# Mutating a nanobody against a bacterial nucleotidyltransferase

A phenylalanine was the only aromatic residue in the site, a largely helical patch on a bacterial nucleotidyltransferase (the sequence may cover just one domain). All structures and binding outcomes here were predicted by computation, and none came from an assay.

Target sequence: MKLDLSSFERALAALDRGLVRAAGAPGDEELRDACIQRFEFTFELAWKMLKRRLESDLPNPQEVDTMSYRGLIRTGAEQGLIDNVSAWFVYRDKRNLTSHTYDAAKAQEVFGVLADFARDARTLLQRLTQRGASDA

Starting nanobody: EVQLAESGGGLVEPGGSLRLSCAASGRLSDYPILGWGRQAPGKQRELVATILGETYTDYVDSVKGRFTISRDNAKNTVYLQMNSLKPEDTAVYYCNAVRISGRGRMTSSWGQGTQVTVSS

In silico complex, binder last:
């Protein structure tokens, strides 16, 4: 099965642009909040694409389908798709905070991990792309 | 705090090329966002090129297709390749490094600058 990564790639590109703009305008709360929203979309797409890759690659796709988020990340690491499991747990925790980012302290807390997330998400996208090319 | 030292500036004719280098005193891998700004006489400094992480680059329209930013973490150096130079590119060029703390605070460091002059 060929995995369609285009939405993940577009979302990550938008997050990248937002982070560069925010670096040029420190203290701009609107740019910060836009980056947080782009993180929400990108994070959801990242783990869903990981899940679909694992369902395609592993012998029991129904077992993958019922995995918790933590199970997916650990399995992704076992399959060489994820390097830093603990970082991906942090990203989920920050994703869970995004409903509270009307609070500036919470928004700053989420924003503080977004450069690291963008790097790790790019690595995941590259590996998923490479595995998809191998399917041919 | 990282200290940044630019080199490679000089006098060049229109259409010419220069390669700027920026040596860092600290680990550039700790700085997810690196860039080059420039300041022409009597004007405000403007960012002209930015690199996020290893691969995402962004440029102002006036330099797109002519300037290329790159980083070499092993050499602790960031570069700006400038081709097809125009008199309008005459400025002091500054290297920039941005760190984002876990609390979301951005800290921006700038070098002392290197002069680029484009004239016949």

Numbering ran sequentially along each chain, not by an antibody scheme. Each variant was built on the baseline, the best design so far.

## L52→W

L52→W greatly reduced predicted binding. In the baseline, this CDR2 leucine lay against target D16, L19 and V20, whereas the variant could not be placed reliably. The indole was probably too bulky for that space.

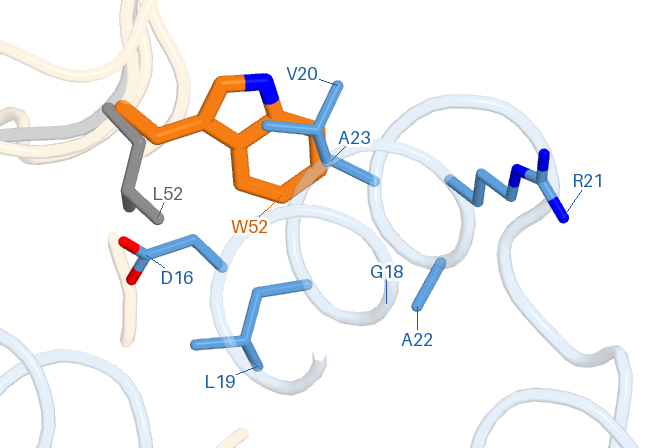
L52→W, with the old side chain gray, the new one orange and target residues, including D16, L19 and V20, blue. Here and below, any dashes link polar atoms that lie close in one sampled model; the text follows the consensus of the predictions, so the two can differ.

## T50→S and D58→R

With T50→S and D58→R in CDR2, the modelled interaction became much weaker. T50 had rested on target V20, which D58 only grazed, and no dependable pose remained. Losing a methyl group or reversing a charge could have been responsible.

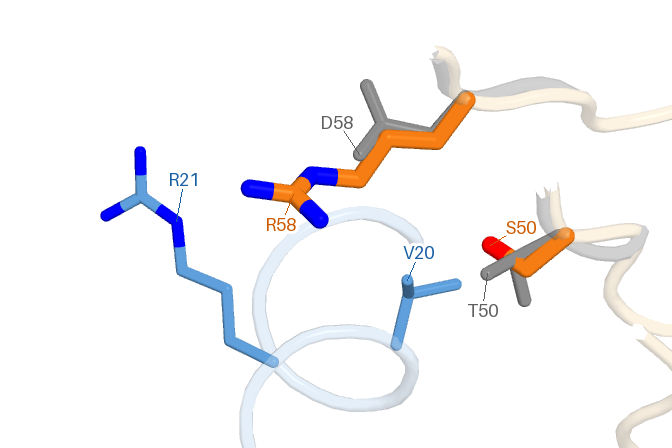
T50→S and D58→R beside target V20 and R21.

## Y56→L and G102→R

Y56→L with G102→R was expected to reduce affinity sharply. Y56 in CDR2 had covered target D16, R17 and V20, while G102 in CDR3 brushed Q108, E109 and G112. The new contacts were uncertain, but leucine may have been a poor substitute for a flat ring.

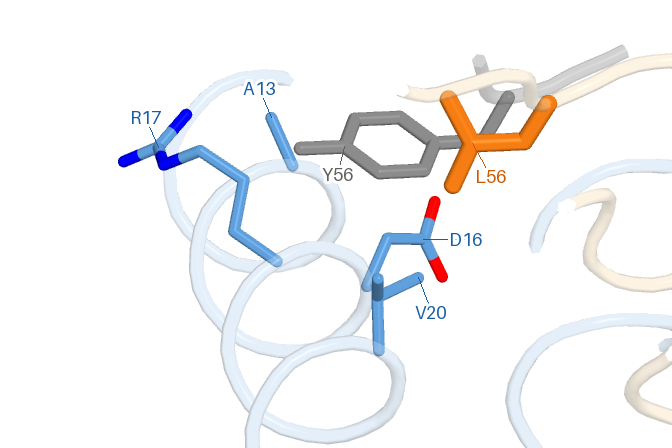
Y56→L near target A13, D16, R17 and V20.

## I33→Q and S101→G

I33→Q and S101→G made the nanobody far less likely to bind, by the model, and left its placement unclear. I33 in CDR1 had sat against target A23, and S101 in CDR3 had skimmed G112. A polar amide at a nonpolar contact, or a looser loop, might explain the loss.

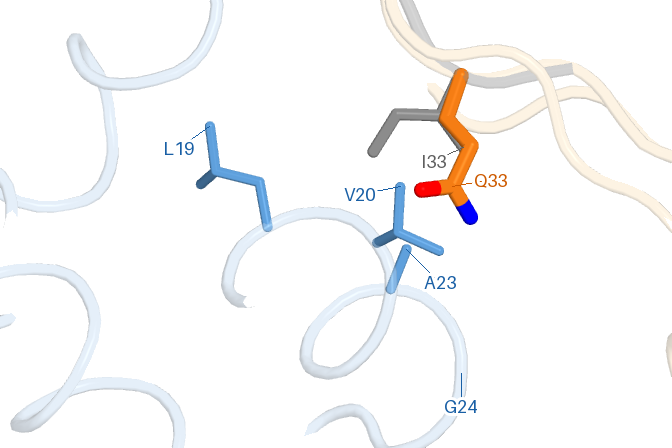
I33→Q with target L19, V20, A23 and G24.

## P32→S and L52→F

After P32→S and L52→F, predicted binding fell steeply, with no convincing pose. Serine removed the rigid CDR1 ring that had met target A115, and phenylalanine may have crowded target D16, L19 and V20. The two effects could not be separated.

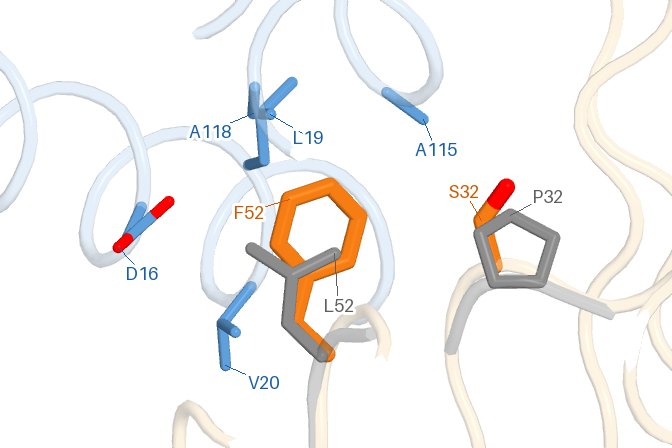
P32→S and L52→F among target D16, L19, V20 and A115.

## L52→I and G102→D

Pairing L52→I with G102→D weakened the modelled interaction severely. No reliable complex emerged. Isoleucine branches closer to the backbone and may have fitted target L19 and V20 poorly, while aspartate may have been repelled by target E109.

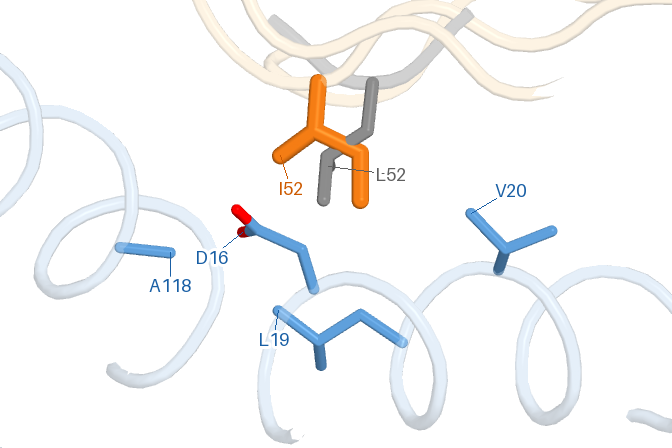
L52→I facing target D16, L19, V20 and A118.

## Y56→G and R103→Y

For Y56→G with R103→Y, expected affinity was much lower, and the pose was unresolved. Glycine removed the ring that had spanned target D16, R17 and V20. In CDR3, tyrosine replaced a positive side chain that had lightly touched target Q108 and E109. Either loss could have mattered.

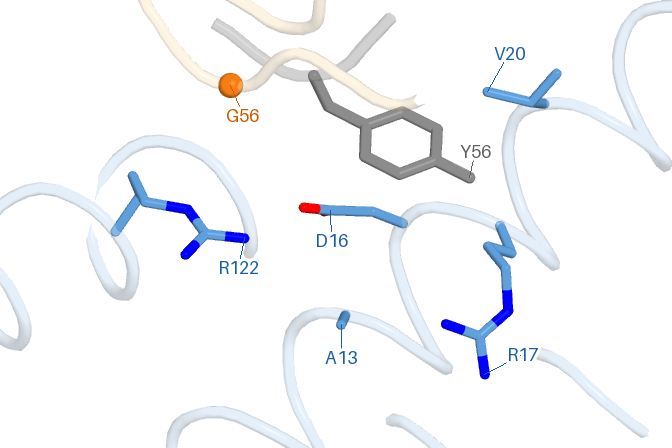
Y56→G alongside target D16, R17, V20 and R122.

## I33→Q and M106→L

I33→Q combined with M106→L strongly reduced predicted binding and gave no trustworthy placement. M106 in CDR3 had nestled against target A22, A23 and F111, where a shorter, branched leucine might fit less well. However, I33→Q had already appeared in one weaker variant and could have been enough by itself.

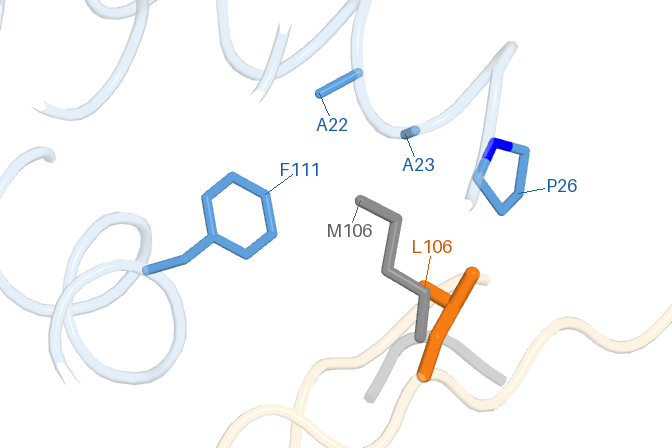
M106→L amid target A22, A23, P26 and F111.

## I33→E and L52→F

The variant with I33→E and L52→F was much less likely to bind, by the model. Its contacts could not be assigned. Plausibly, a carboxylate was ill suited to nonpolar target A23, or the ring was too large for leucine's place on target L19 and V20.

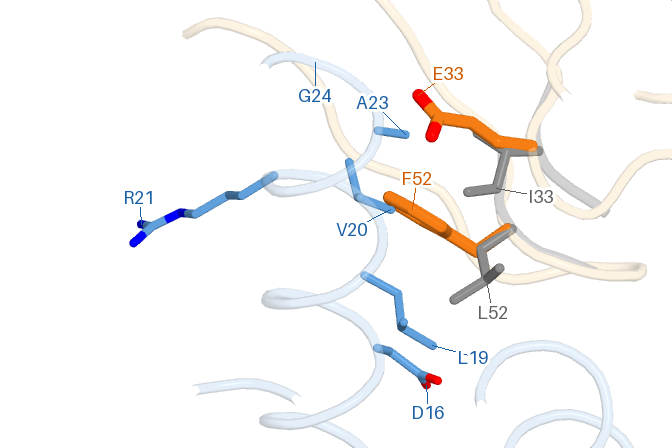
I33→E and L52→F near target D16, L19, V20 and A23.

## Y56→N and S101→H

Y56→N and S101→H left the modelled interaction far weaker, without a settled pose. Small, polar asparagine probably could not cover target D16, R17 and V20 as tyrosine had, although histidine near target G112 may have contributed. The starting design was still the baseline.

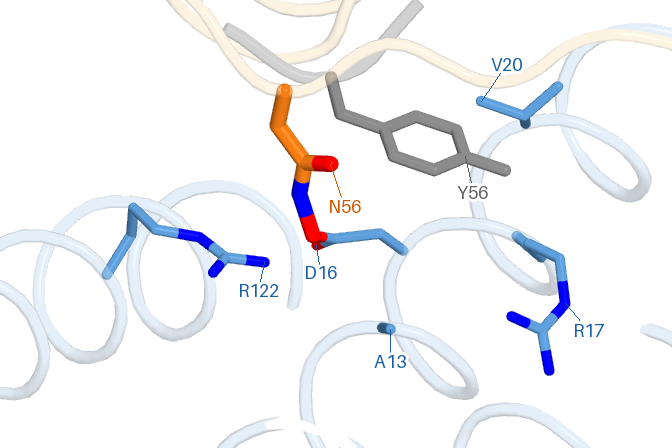
Y56→N beside target D16, R17, V20 and R122.

## G102→K

G102→K improved predicted binding and became the baseline. Glycine had lightly touched target Q108, E109 and G112, and lysine grazed only the last two, so packing did not explain the gain. A positive charge may have suited nearby target E109 and D116. If so, any similar benefit from G102→R had been masked by Y56→L.

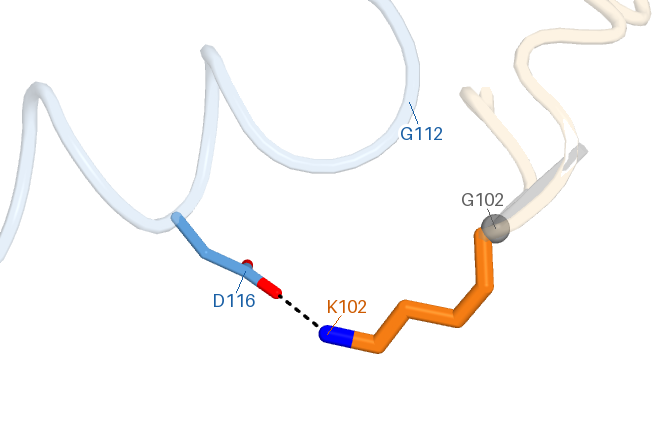
G102→K with target G112 and D116.

## S101→Y and R103→D

Adding S101→Y and R103→D strengthened the modelled interaction, and both were kept. Their contacts stayed marginal, Y101 with target G112 and D103 with target Q108 and E109. Binder I100 gained packing against G112, suggesting a small adjustment of CDR3. The contacts did not explain why an acid was tolerated near E109.

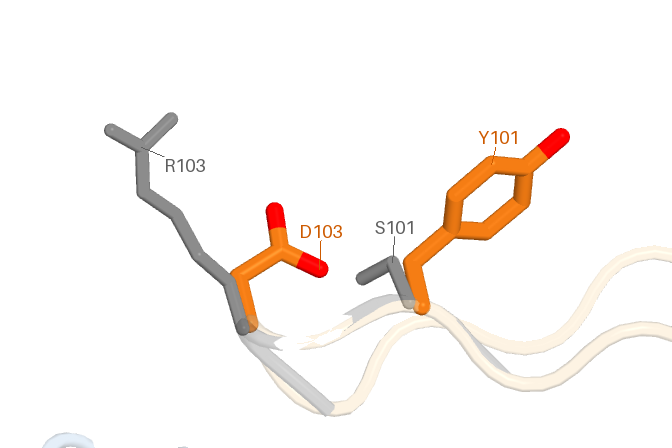
S101→Y and R103→D, with no target residue close enough to be drawn.

## Y56→R and K102→L

Y56→R and K102→L were expected to reduce affinity greatly and were discarded. Where tyrosine had packed, arginine brought a positive charge close to target R17 and R122. K102 had formed a salt bridge with target D116 in the current baseline, whereas leucine merely brushed Q108, E109, G112 and V113. Binder L52 also lost its packing against target L19. Both electrostatic changes probably hurt.

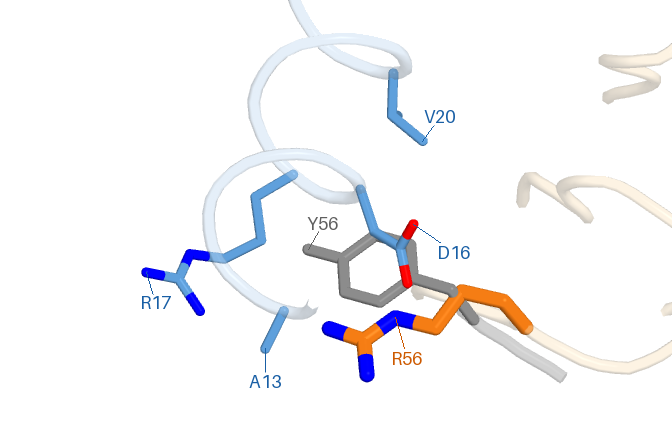
Y56→R facing target A13, D16, R17 and V20.

## P32→F and I100→T

With P32→F and I100→T, predicted binding dropped far below the baseline, and no reliable pose was found. Phenylalanine may have overfilled proline's place against target A115. In CDR3, threonine offered less nonpolar surface than the isoleucine that had lain on target F111 and G112.

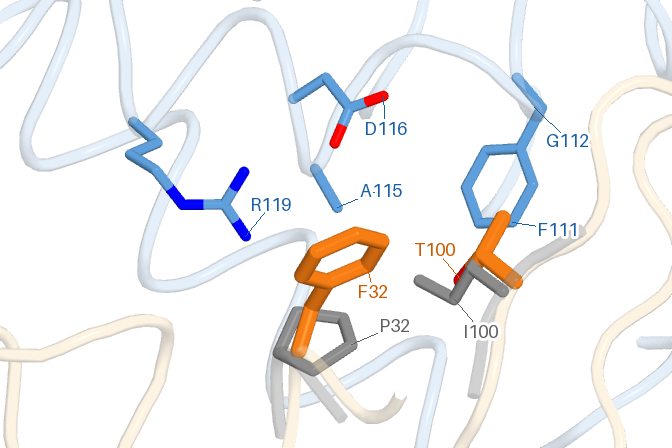
P32→F and I100→T near target F111, G112, A115 and D116.

## I33→V and Y56→F

I33→V together with Y56→F was expected to enhance affinity, and the pair entered the baseline. V33 still met target A23, and F56 still covered D16, R17 and V20. Both trimmed the side chain while preserving its nonpolar packing, but the unchanged contacts did not reveal which helped, or why.

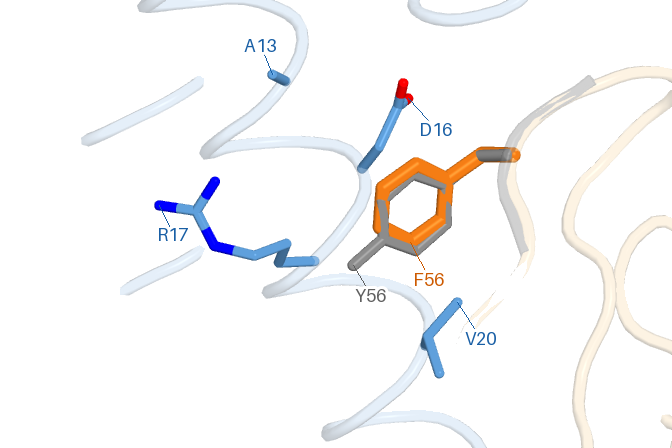
Y56→F alongside target A13, D16, R17 and V20.

## G104→W

G104→W made the modelled interaction much weaker and was not kept. This CDR3 glycine had just reached target Q108, F111 and G112, and the variant had no credible placement. There may have been no room for an indole, or the loop may have needed glycine's backbone freedom.

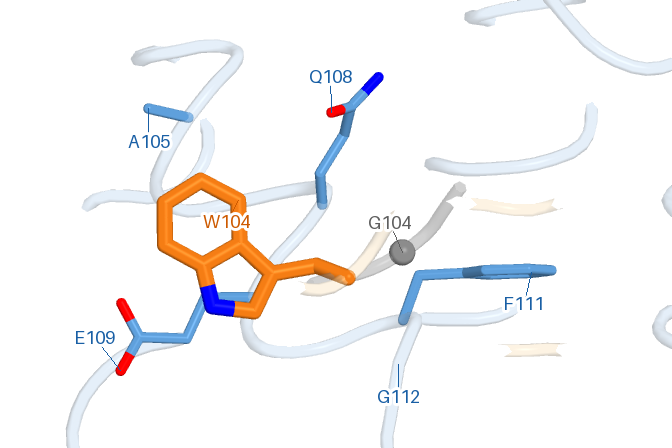
G104→W among target Q108, E109, F111 and G112.

## The final design and what the target favored

The best design carried I33→V, Y56→F, S101→Y, G102→K and R103→D, and its predicted binding was greatly improved over the start, with a confidently modelled interface.

Final nanobody: EVQLAESGGGLVEPGGSLRLSCAASGRLSDYPVLGWGRQAPGKQRELVATILGETFTDYVDSVKGRFTISRDNAKNTVYLQMNSLKPEDTAVYYCNAVRIYKDGRMTSSWGQGTQVTVSS

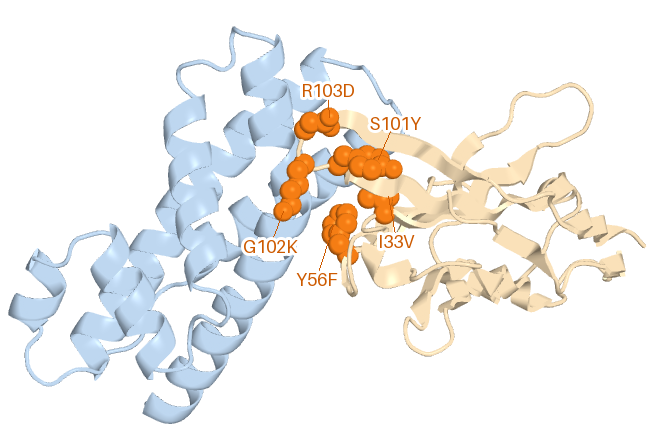
The final complex, with the target pale blue, the binder pale orange and the side chains that differ from the start as orange spheres.

The predictions favored a close-fitting, mostly nonpolar interface. In CDR2, binder T50, L52 and F56 converged on target V20, with leucine preferred at 52 and an aromatic ring at 56. Compact binder side chains met the target's alanines: P32 on A115, and V33 and V98 on A23. Hydrophobic I100 and M106 in CDR3 lay against target F111, with M106 also reaching A22, A23 and P26. At the edge, lysine was favored at binder 102, near target D116, while 101 and 103 accepted tyrosine and aspartate together.

The clearest things to avoid were tryptophans at binder 52 and 104, each tested alone. With less certainty, because the mutations came in pairs, the predictions also disfavored polar or charged residues at 33, replacing P32, I100 or M106, and losing the ring at 56, including for a positive charge beside target R17 and R122.